Interviewer: The target is a bacterial cupin type-2 domain-containing protein: MKRTALKKLTWHNRFTYVKNVVCEADDLGQKGSRFQIVRFKPGKAIATHYHKKAYEIFYIHSGTGRLVMKGRSYRLQRDDIILCEPGDHHGFHNTGKTDLIVLIFKTNEIPNKDIYW

The starting design is a 92-residue minibinder: MPKIDESLAKRIAKLFFKFSGEPDEKKEEKLEKALRKLGKEDEIYKKVKKIEKAIENNGKNPSSELVQELLIFLIKNMKGDLADFVKDYLNV

Backbone model:
């Protein structure tokens, strides 16, 4: 059993956001998979990007903001669930006043660094 | 075209790791070497100057857009393992 809590996590800087990779491929028994939590402080954004192989599920834990996906902008609120498929261009922008916290399950990231612009 | 001098390469490396918050001297050296070989000094210099001026005017936090623009430009013009290294900081 692997057990932790959001309040216990340490945070690693990734430029415009902070991240914790809670479960890696070895934890999940599945190559190219991970479960991670990201936090965007107010006003922070990540440029639109896409993956050639990877799938992602985004769960909005807390905060508000916008998701740009496939050229359209969507308002984000708590408990939103989004499937991001290979080729789907996407980016996050925290337009709110609190942290935007996103839980991310990623699969099929083969090879590593499957990110493009 | 003239190559990027060491001073400009060091300035870029400092910006990257200052904002990533996870400095790594070996990765910084690799970035500096790759920047010196790239040979796009004029474009990189303009982007670096914009970022440095924004830091000077805003204190500690430049526009994330300006820094992301620089990093994306570098990834598109770099090759191999170093491009993959820079991608690690842009991959959500």
């Amino acid at each position: 059993m692997k057990r932790t809590a959001l309040k216990k996590l340490t945070w690693h800087n990734r430029f415009t956001y902070v991240k914790n990779v809670v479960c890696e491929a070895d934890d999940l028994g599945q190559k190219g998979s991970r479960f991670q939590i990201v936090r965007f402080k107010p006003g922070k954004a990540i440029a639109t990007h896409y993956h050639k192989k990877a799938y992602e599920i985004f769960y909005i834990h807390s905060g508000t903001g916008r998701l740009v996906m496939k050229g359209r902008s969507y308002r984000l609120q708590r408990d939103d669930i989004i499937l991001c498929e290979p080729g789907d261009h996407h980016g996050f922008h925290n337009t709110g006043k609190t942290d935007l916290i996103v839980l991310i399950f990623k699969t099929n990231e083969i090879p590593n660094k499957d990110i493009y612009w | 075209m003239p190559k990027i001098d060491e001073s400009l390469a060091k300035r870029i490396a400092k910006l990257f790791f200052k904002f990533s918050g996870e400095p790594d001297e070996k990765k910084e050296e690799k970035l500096e070497k790759a920047l010196r070989k790239l040979g796009k000094e004029d474009e990189i210099y303009k982007k670096v100057k914009k970022i440095e001026k924004a830091i000077e005017n805003n204190g500690k936090n430049p526009s994330s857009e300006l820094v992301q623009e620089l990093l994306i430009f570098l990834i598109k013009n770099m090759k191999g393992d170093l491009a993959d290294f820079v991608k690690d900081y842009l991959n959500v």

What is the site like?

Designer: It combines strand residues of the target, such as Arg14, Tyr17, Gln36, Ile46 and Lys106, with loop residues such as Phe15, Ala47 and Trp117. The starting design has no reliable placement on it. Every structure and outcome here is a prediction, with no binding measurement behind it. Each candidate carries mutations in the binder and is compared with the reference, the best design so far.

Interviewer: What does Gln68Ile + Ile72Val do?

Designer: It is predicted to be harmful. In the binder's fourth helix, a polar amide becomes a hydrocarbon and an isoleucine gets shorter. Neither version docks convincingly, so contacts can't tell us why.

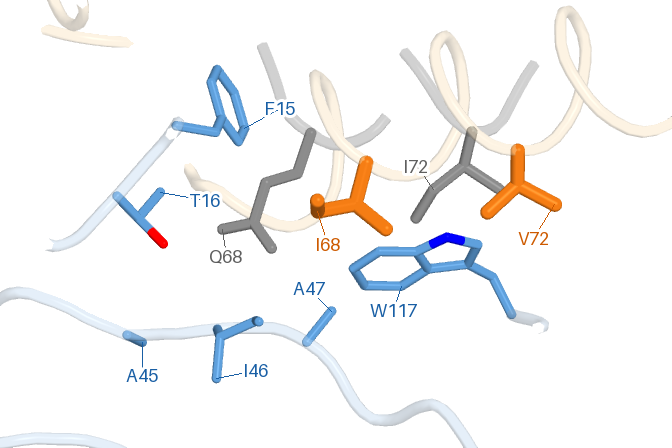
Gln68Ile + Ile72Val near target Ile46, Ala47 and Trp117, with old side chains gray, new ones orange and target residues blue. Throughout, dashed lines are the polar contacts of just the one model drawn; only those that persist from model to model count as bonds in the text.

Interviewer: And Gln68Leu + Asp81Glu + Val92Pro?

Designer: Predicted affinity decreases. The fourth helix again loses its amide, an acid in the fifth lengthens, and the last residue becomes a rigid ring. The placement stays uncertain, and the three effects can't be separated.

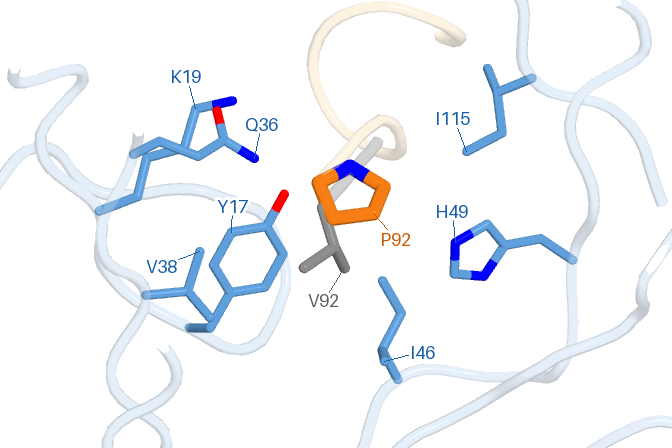
Val92Pro with target Tyr17, Gln36, Val38 and Ile46.

Interviewer: How about Ile72Thr + Ile75Met?

Designer: That pair is predicted to be harmful. One fourth-helix isoleucine turns small and polar, the other long and flexible, and there is still no dependable interface to inspect.

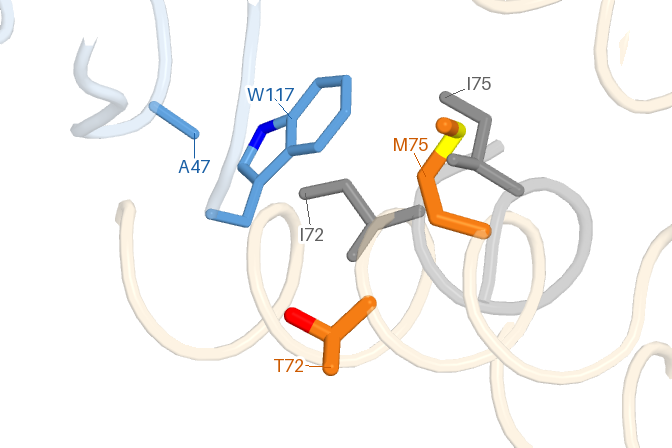
Ile72Thr + Ile75Met with target Ala47 and Trp117.

Interviewer: What happens with Val92Thr alone?

Designer: Predicted affinity goes down. Threonine keeps the branched shape at the binder's tail but swaps a methyl for a hydroxyl. Without a settled complex, the reason is unclear.

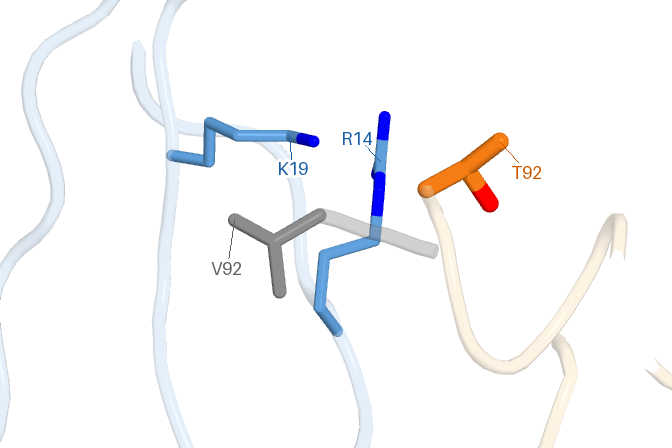
Val92Thr with target Arg14 and Lys19, the old binder overlaid on the new pose.

Interviewer: And Leu90Glu?

Designer: It is also predicted to be harmful. A charge replaces a hydrophobic side chain in the fifth helix. That could be costly in a buried spot, but the docking is too uncertain to say.

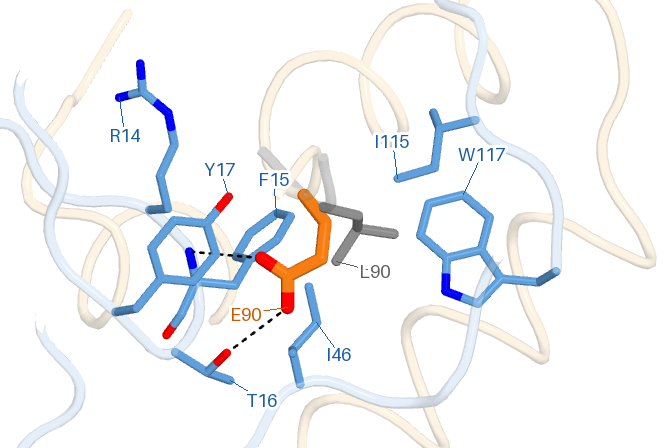
Leu90Glu with target Ile46, Ile115 and Trp117.

Interviewer: What about Lys50Ala + Lys87Ala + Tyr89Gln?

Designer: The set is predicted to be harmless, with no real gain either. It removes two positive charges and an aromatic ring from the third and fifth helices. The binder still finds no clear position, and the starting design remains the reference.

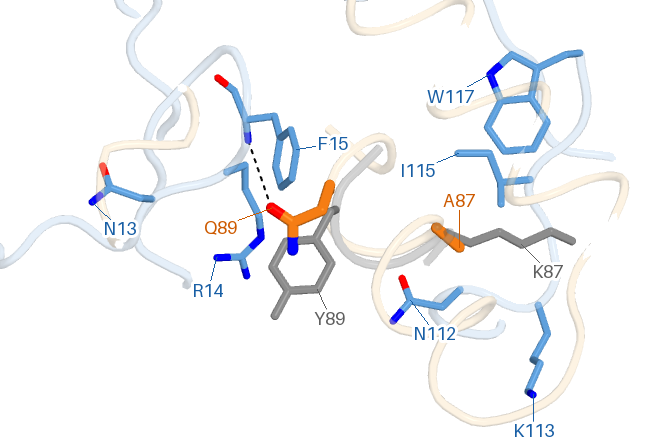
Tyr89Gln + Lys87Ala with target Arg14, Phe15, Lys113 and Ile115.

Interviewer: Where does Phe19Leu + Val92Pro lead?

Designer: Predicted affinity increases, and this becomes the reference. A well-defined complex now appears. Leu19, in the binder's first helix, rests against target Phe15, and its backbone hydrogen-bonds to target Asn13. Binder Pro92 sits against target Tyr17 and Ile46, making backbone hydrogen bonds to Gln36 and Lys106. The ring may hold the tail in a suitable shape, but an earlier candidate with Pro92 fares poorly, so proline can't take the credit alone.

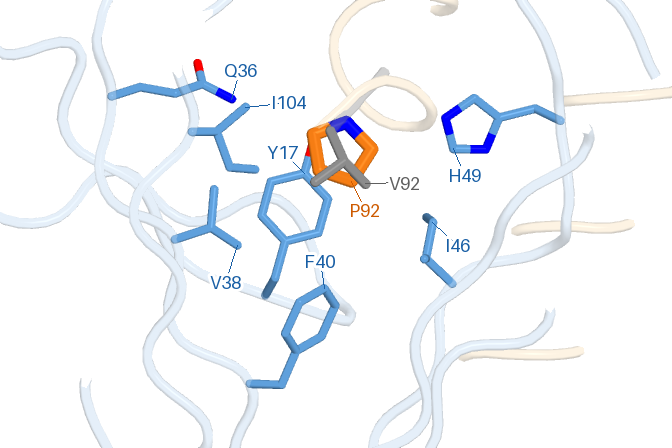
Val92Pro with target Tyr17, Gln36, Val38 and Ile46.

Interviewer: From there, what does Gln68Arg + Asp84Gln + Pro92Ile do?

Designer: Predicted affinity decreases sharply, and the defined complex is lost. In the reference, binder Gln68 touches target Thr16 and Ile46 and hydrogen-bonds to the backbone of Ala45 and Ala47, while binder Asp84 forms a salt bridge with target Lys113. Arginine may be too long for the first job, neutral glutamine can't do the second, and the proline ring goes too. Any of these could matter.

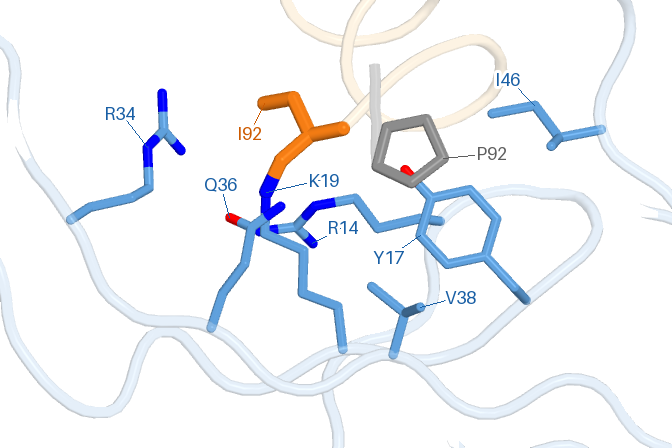
Pro92Ile with target Tyr17, Gln36, Val38 and Ile46.

Interviewer: And Val67Met + Gln68Leu + Tyr89Gln?

Designer: This candidate is predicted to be harmful, and its placement becomes unreliable. Binder Val67 and Tyr89 both contact target Phe15 in the reference, so two neighbours of that ring change at once. Leucine at 68 also lacks the amide for bonding to the target's backbone.

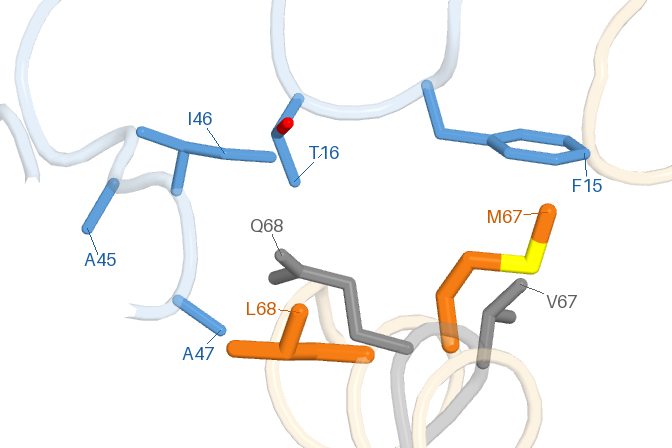
Gln68Leu + Val67Met overlaid on the earlier design's pose, with target Phe15, Thr16, Ala45 and Ala47.

Interviewer: What comes of Phe16Tyr + Glu22Gln + Ser64Trp?

Designer: A large decrease in predicted affinity, with no convincing docking left. In the reference, binder Phe16 leans on target Phe15, Glu22 pairs with target Arg14, and Ser64 lies against target Thr16 and hydrogen-bonds to Lys44. The mutations add a hydroxyl at a hydrophobic contact, remove a charge and put a bulky ring in serine's place. Crowding is plausible, though nothing isolates it.

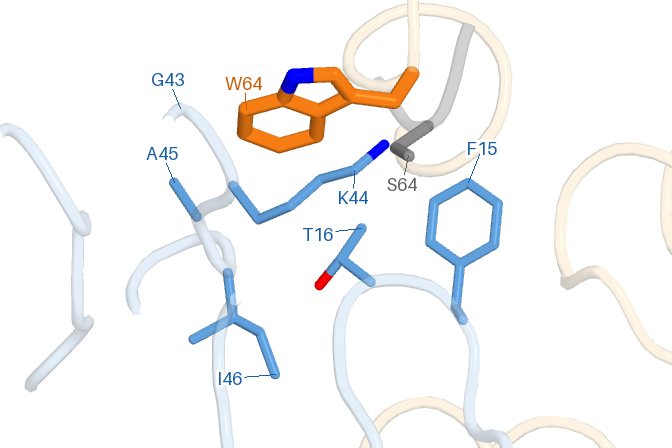
Ser64Trp with target Thr16, Lys44, Ala45 and Ile46.

Interviewer: What about Tyr89Gln by itself?

Designer: It is predicted to be helpful and is carried forward. Like the tyrosine, binder Gln89 touches target Arg14 and Phe15 and makes a backbone hydrogen bond to Tyr17. Its amide adds a bond to the backbone of Phe15, which may explain the gain.

The surroundings shift as well. Binder Ser20 and Phe85 now reach target Phe15, and the backbone of binder Asn91 bonds to target Tyr17. The Leu19 bond to target Asn13 and the Asp84 contacts with target Lys113 disappear. In hindsight, the mutations at 67 and 68 probably account for the earlier loss with Val67Met + Gln68Leu + Tyr89Gln.

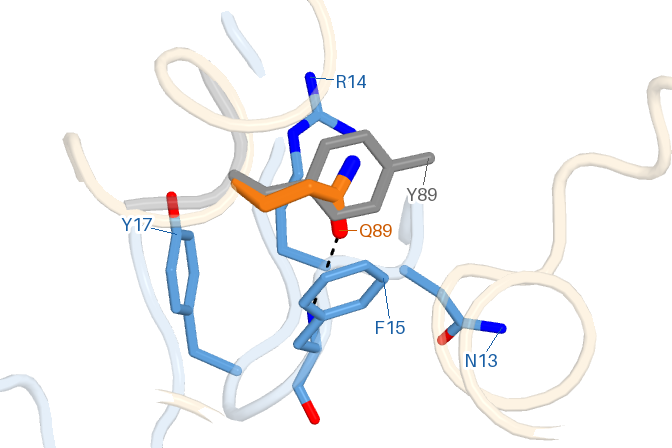
Tyr89Gln with target Asn13, Arg14, Phe15 and Tyr17.

Interviewer: How does Leu71Tyr fare?

Designer: Predicted affinity decreases. Both side chains reach from the fourth helix to target Phe15, so the contacts don't explain it. Perhaps the larger, more polar tyrosine fits less well among the other groups around that ring.

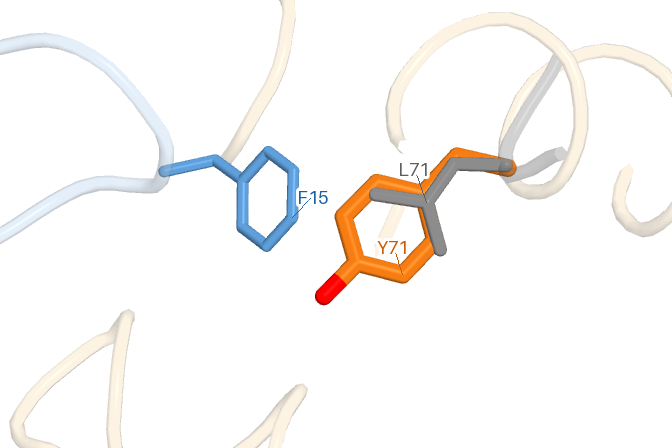
Leu71Tyr with target Phe15.

Interviewer: And Asn61Glu + Val67Leu + Leu90Met?

Designer: Predicted affinity increases greatly, making this the reference. Asn61, in a binder loop, has no consistent partner, whereas Glu61 forms a salt bridge with target Lys44. Nearby, binder Ser64 gains a hydrogen bond to the backbone of target Ala45. Leu67 gives up the valine's contact with target Phe15, and Met90 lies against target Trp117 as the leucine does. The new polar links are an attractive explanation, but the gain belongs to the three mutations together.

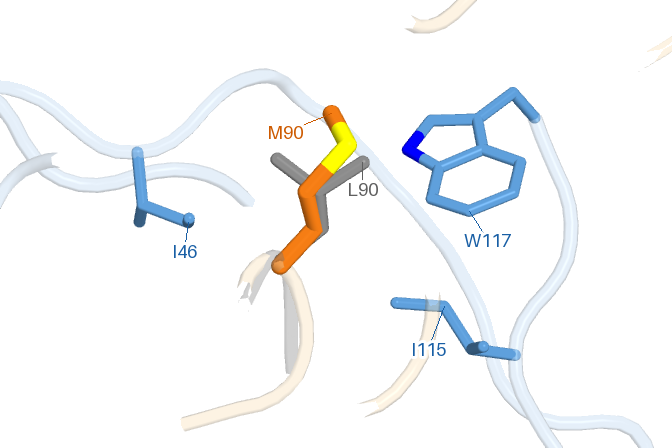
Leu90Met with target Ile46, Ile115 and Trp117.

Interviewer: What does Phe16Tyr + Ile72Tyr + Asn91Ile do?

Designer: It is predicted to be very harmful, and the binder no longer has a trustworthy position. Binder Asn91 hydrogen-bonds to target Lys106 and Glu109 in the reference, which an isoleucine side chain can't do. The two tyrosines also add bulk and polarity where binder Phe16 meets target Phe15 and binder Ile72 meets target Trp117. All three are suspects.

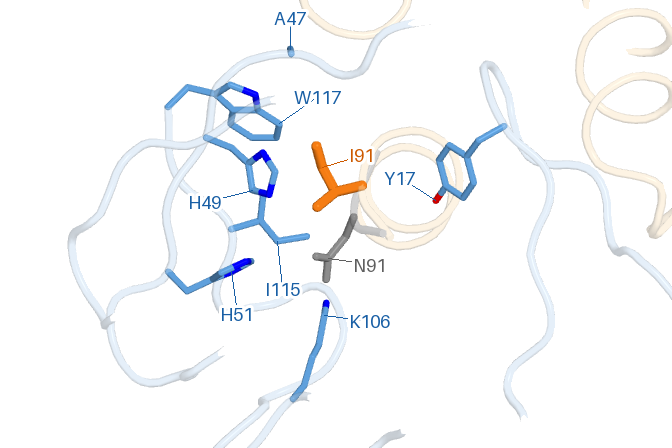
Asn91Ile with target Tyr17, Lys106, Ile115 and Trp117.

Interviewer: And Ile72Leu alone?

Designer: Predicted affinity falls steeply. Leucine still touches target Trp117, and binder Glu22 even gains a salt bridge with target Arg14, so the contacts don't account for the loss. The two side chains are isomers, which suggests that exact shape matters here.

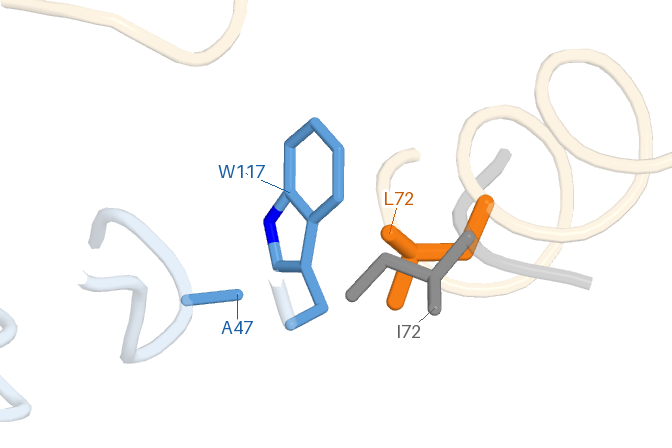
Ile72Leu with target Ala47 and Trp117.

Interviewer: What happens with Pro92Ala?

Designer: That is predicted to be strongly harmful. In the current reference, binder Pro92 nestles against target Tyr17, Val38 and Ile46. Alanine keeps Tyr17, Ile46 and the backbone bond to Lys106, but loses Val38 and the bond to Gln36. Binder Gln89 also loses its backbone bond to target Tyr17. The ring probably both fills this hollow and steadies the residues before it.

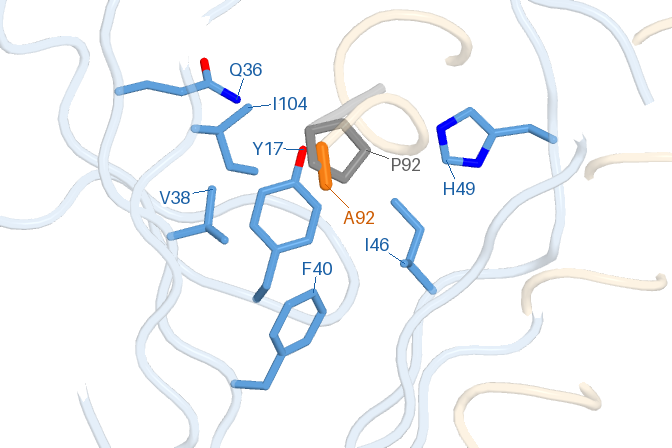
Pro92Ala with target Tyr17, Gln36, Val38 and Ile46.

Interviewer: How about Ser64Thr + Gln68Met?

Designer: Predicted affinity decreases by a wide margin. Binder Thr64 still touches target Ala45, but lacks serine's bond to its backbone and the contact with Thr16. Met68 keeps glutamine's neighbours, target Thr16, Ile46 and Ala47, without the bonds to the backbone of Ala45 and Ala47. Much of the packing survives, so the missing hydrogen bonds are the likely cause.

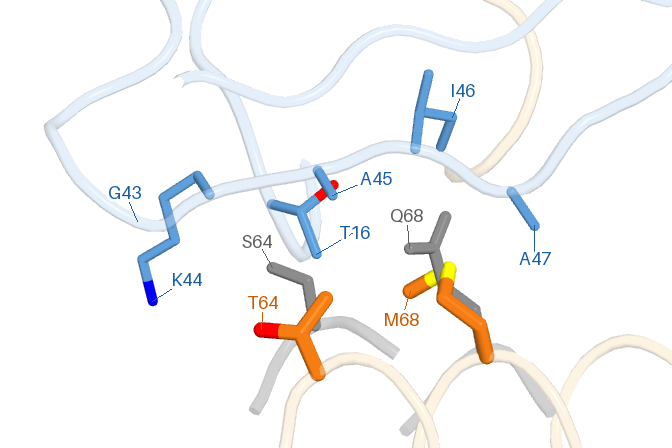
Gln68Met + Ser64Thr with target Thr16, Ala45, Ile46 and Ala47.

Interviewer: And Gln68Leu + Met90Leu?

Designer: The pair is predicted to be very harmful. Binder Leu68 likewise keeps the packing and loses the hydrogen bonds to the target's backbone. Leu90 touches target Trp117 just as methionine does. That points toward position 68, although the reversal at 90 may contribute.

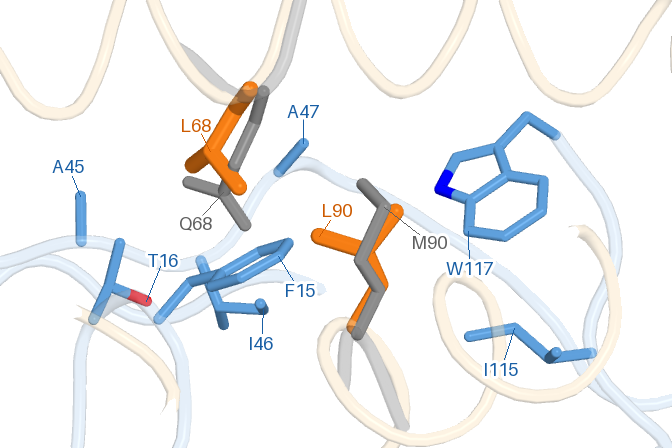
Gln68Leu + Met90Leu with target Thr16, Ala45, Ala47 and Trp117.

Interviewer: What does Phe85Val + Pro92Trp give?

Designer: A large drop in predicted affinity, and the docking becomes uncertain. Valine may be too short to reach target Phe15 as binder Phe85 does, and tryptophan is probably too big for the hollow that holds proline. Their shares can't be separated.

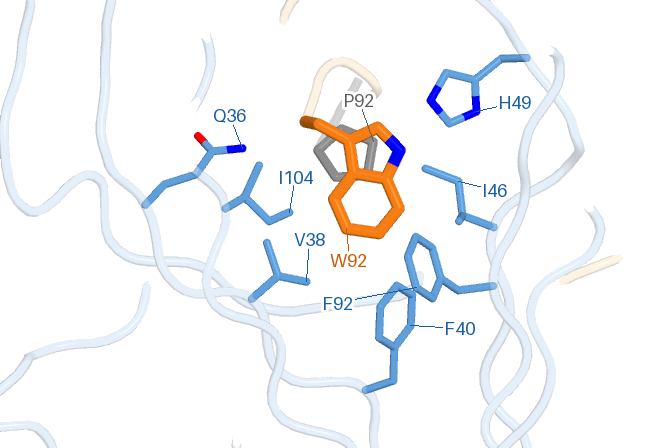
Pro92Trp with target Gln36, Val38, Phe40 and Ile46.

Interviewer: Which design comes out best overall?

Designer: The one carrying Phe19Leu + Asn61Glu + Val67Leu + Tyr89Gln + Leu90Met + Val92Pro. Its modelled interface is well defined, and its predicted affinity is far above that of the start.

Its sequence is: MPKIDESLAKRIAKLFFKLSGEPDEKKEEKLEKALRKLGKEDEIYKKVKKIEKAIENNGKEPSSELLQELLIFLIKNMKGDLADFVKDQMNP

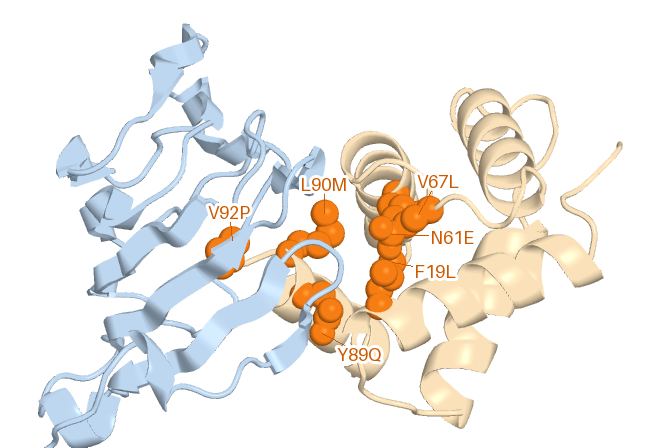
The whole final complex, with the target pale blue, the binder pale orange and side chains that differ from the start as orange spheres.

Interviewer: So what does this target want from a binder?

Designer: The predictions favor two hydrophobic patches with well-placed polar groups around them. Target Phe15 is surrounded by binder Phe16, Leu19, Ser20, Leu71, Phe85 and Gln89. Target Trp117 is met by binder Ile72, Ile75 and Met90. At the tail, they favor a compact, rigid Pro92 against target Tyr17, Val38 and Ile46, with its backbone bonded to Gln36 and Lys106.

The target's exposed backbone appears to want hydrogen-bonding side chains: binder Ser64 for Ala45, Gln68 for Ala45 and Ala47, and Gln89 for Phe15. Binder Asn91 bonds to target Lys106 and Glu109, while the acids Glu61 and Asp88 pair with target Lys44 and Arg14.

The single mutations argue against tyrosine at binder position 71, leucine at 72 and alanine at 92. Combined mutations give less direct evidence against bulk at 64 or 92 and against replacing the amides at 68 and 91. Above all, the predictions favor keeping exact shapes and hydrogen bonds, since a side chain can touch the same target residues and still lower predicted affinity.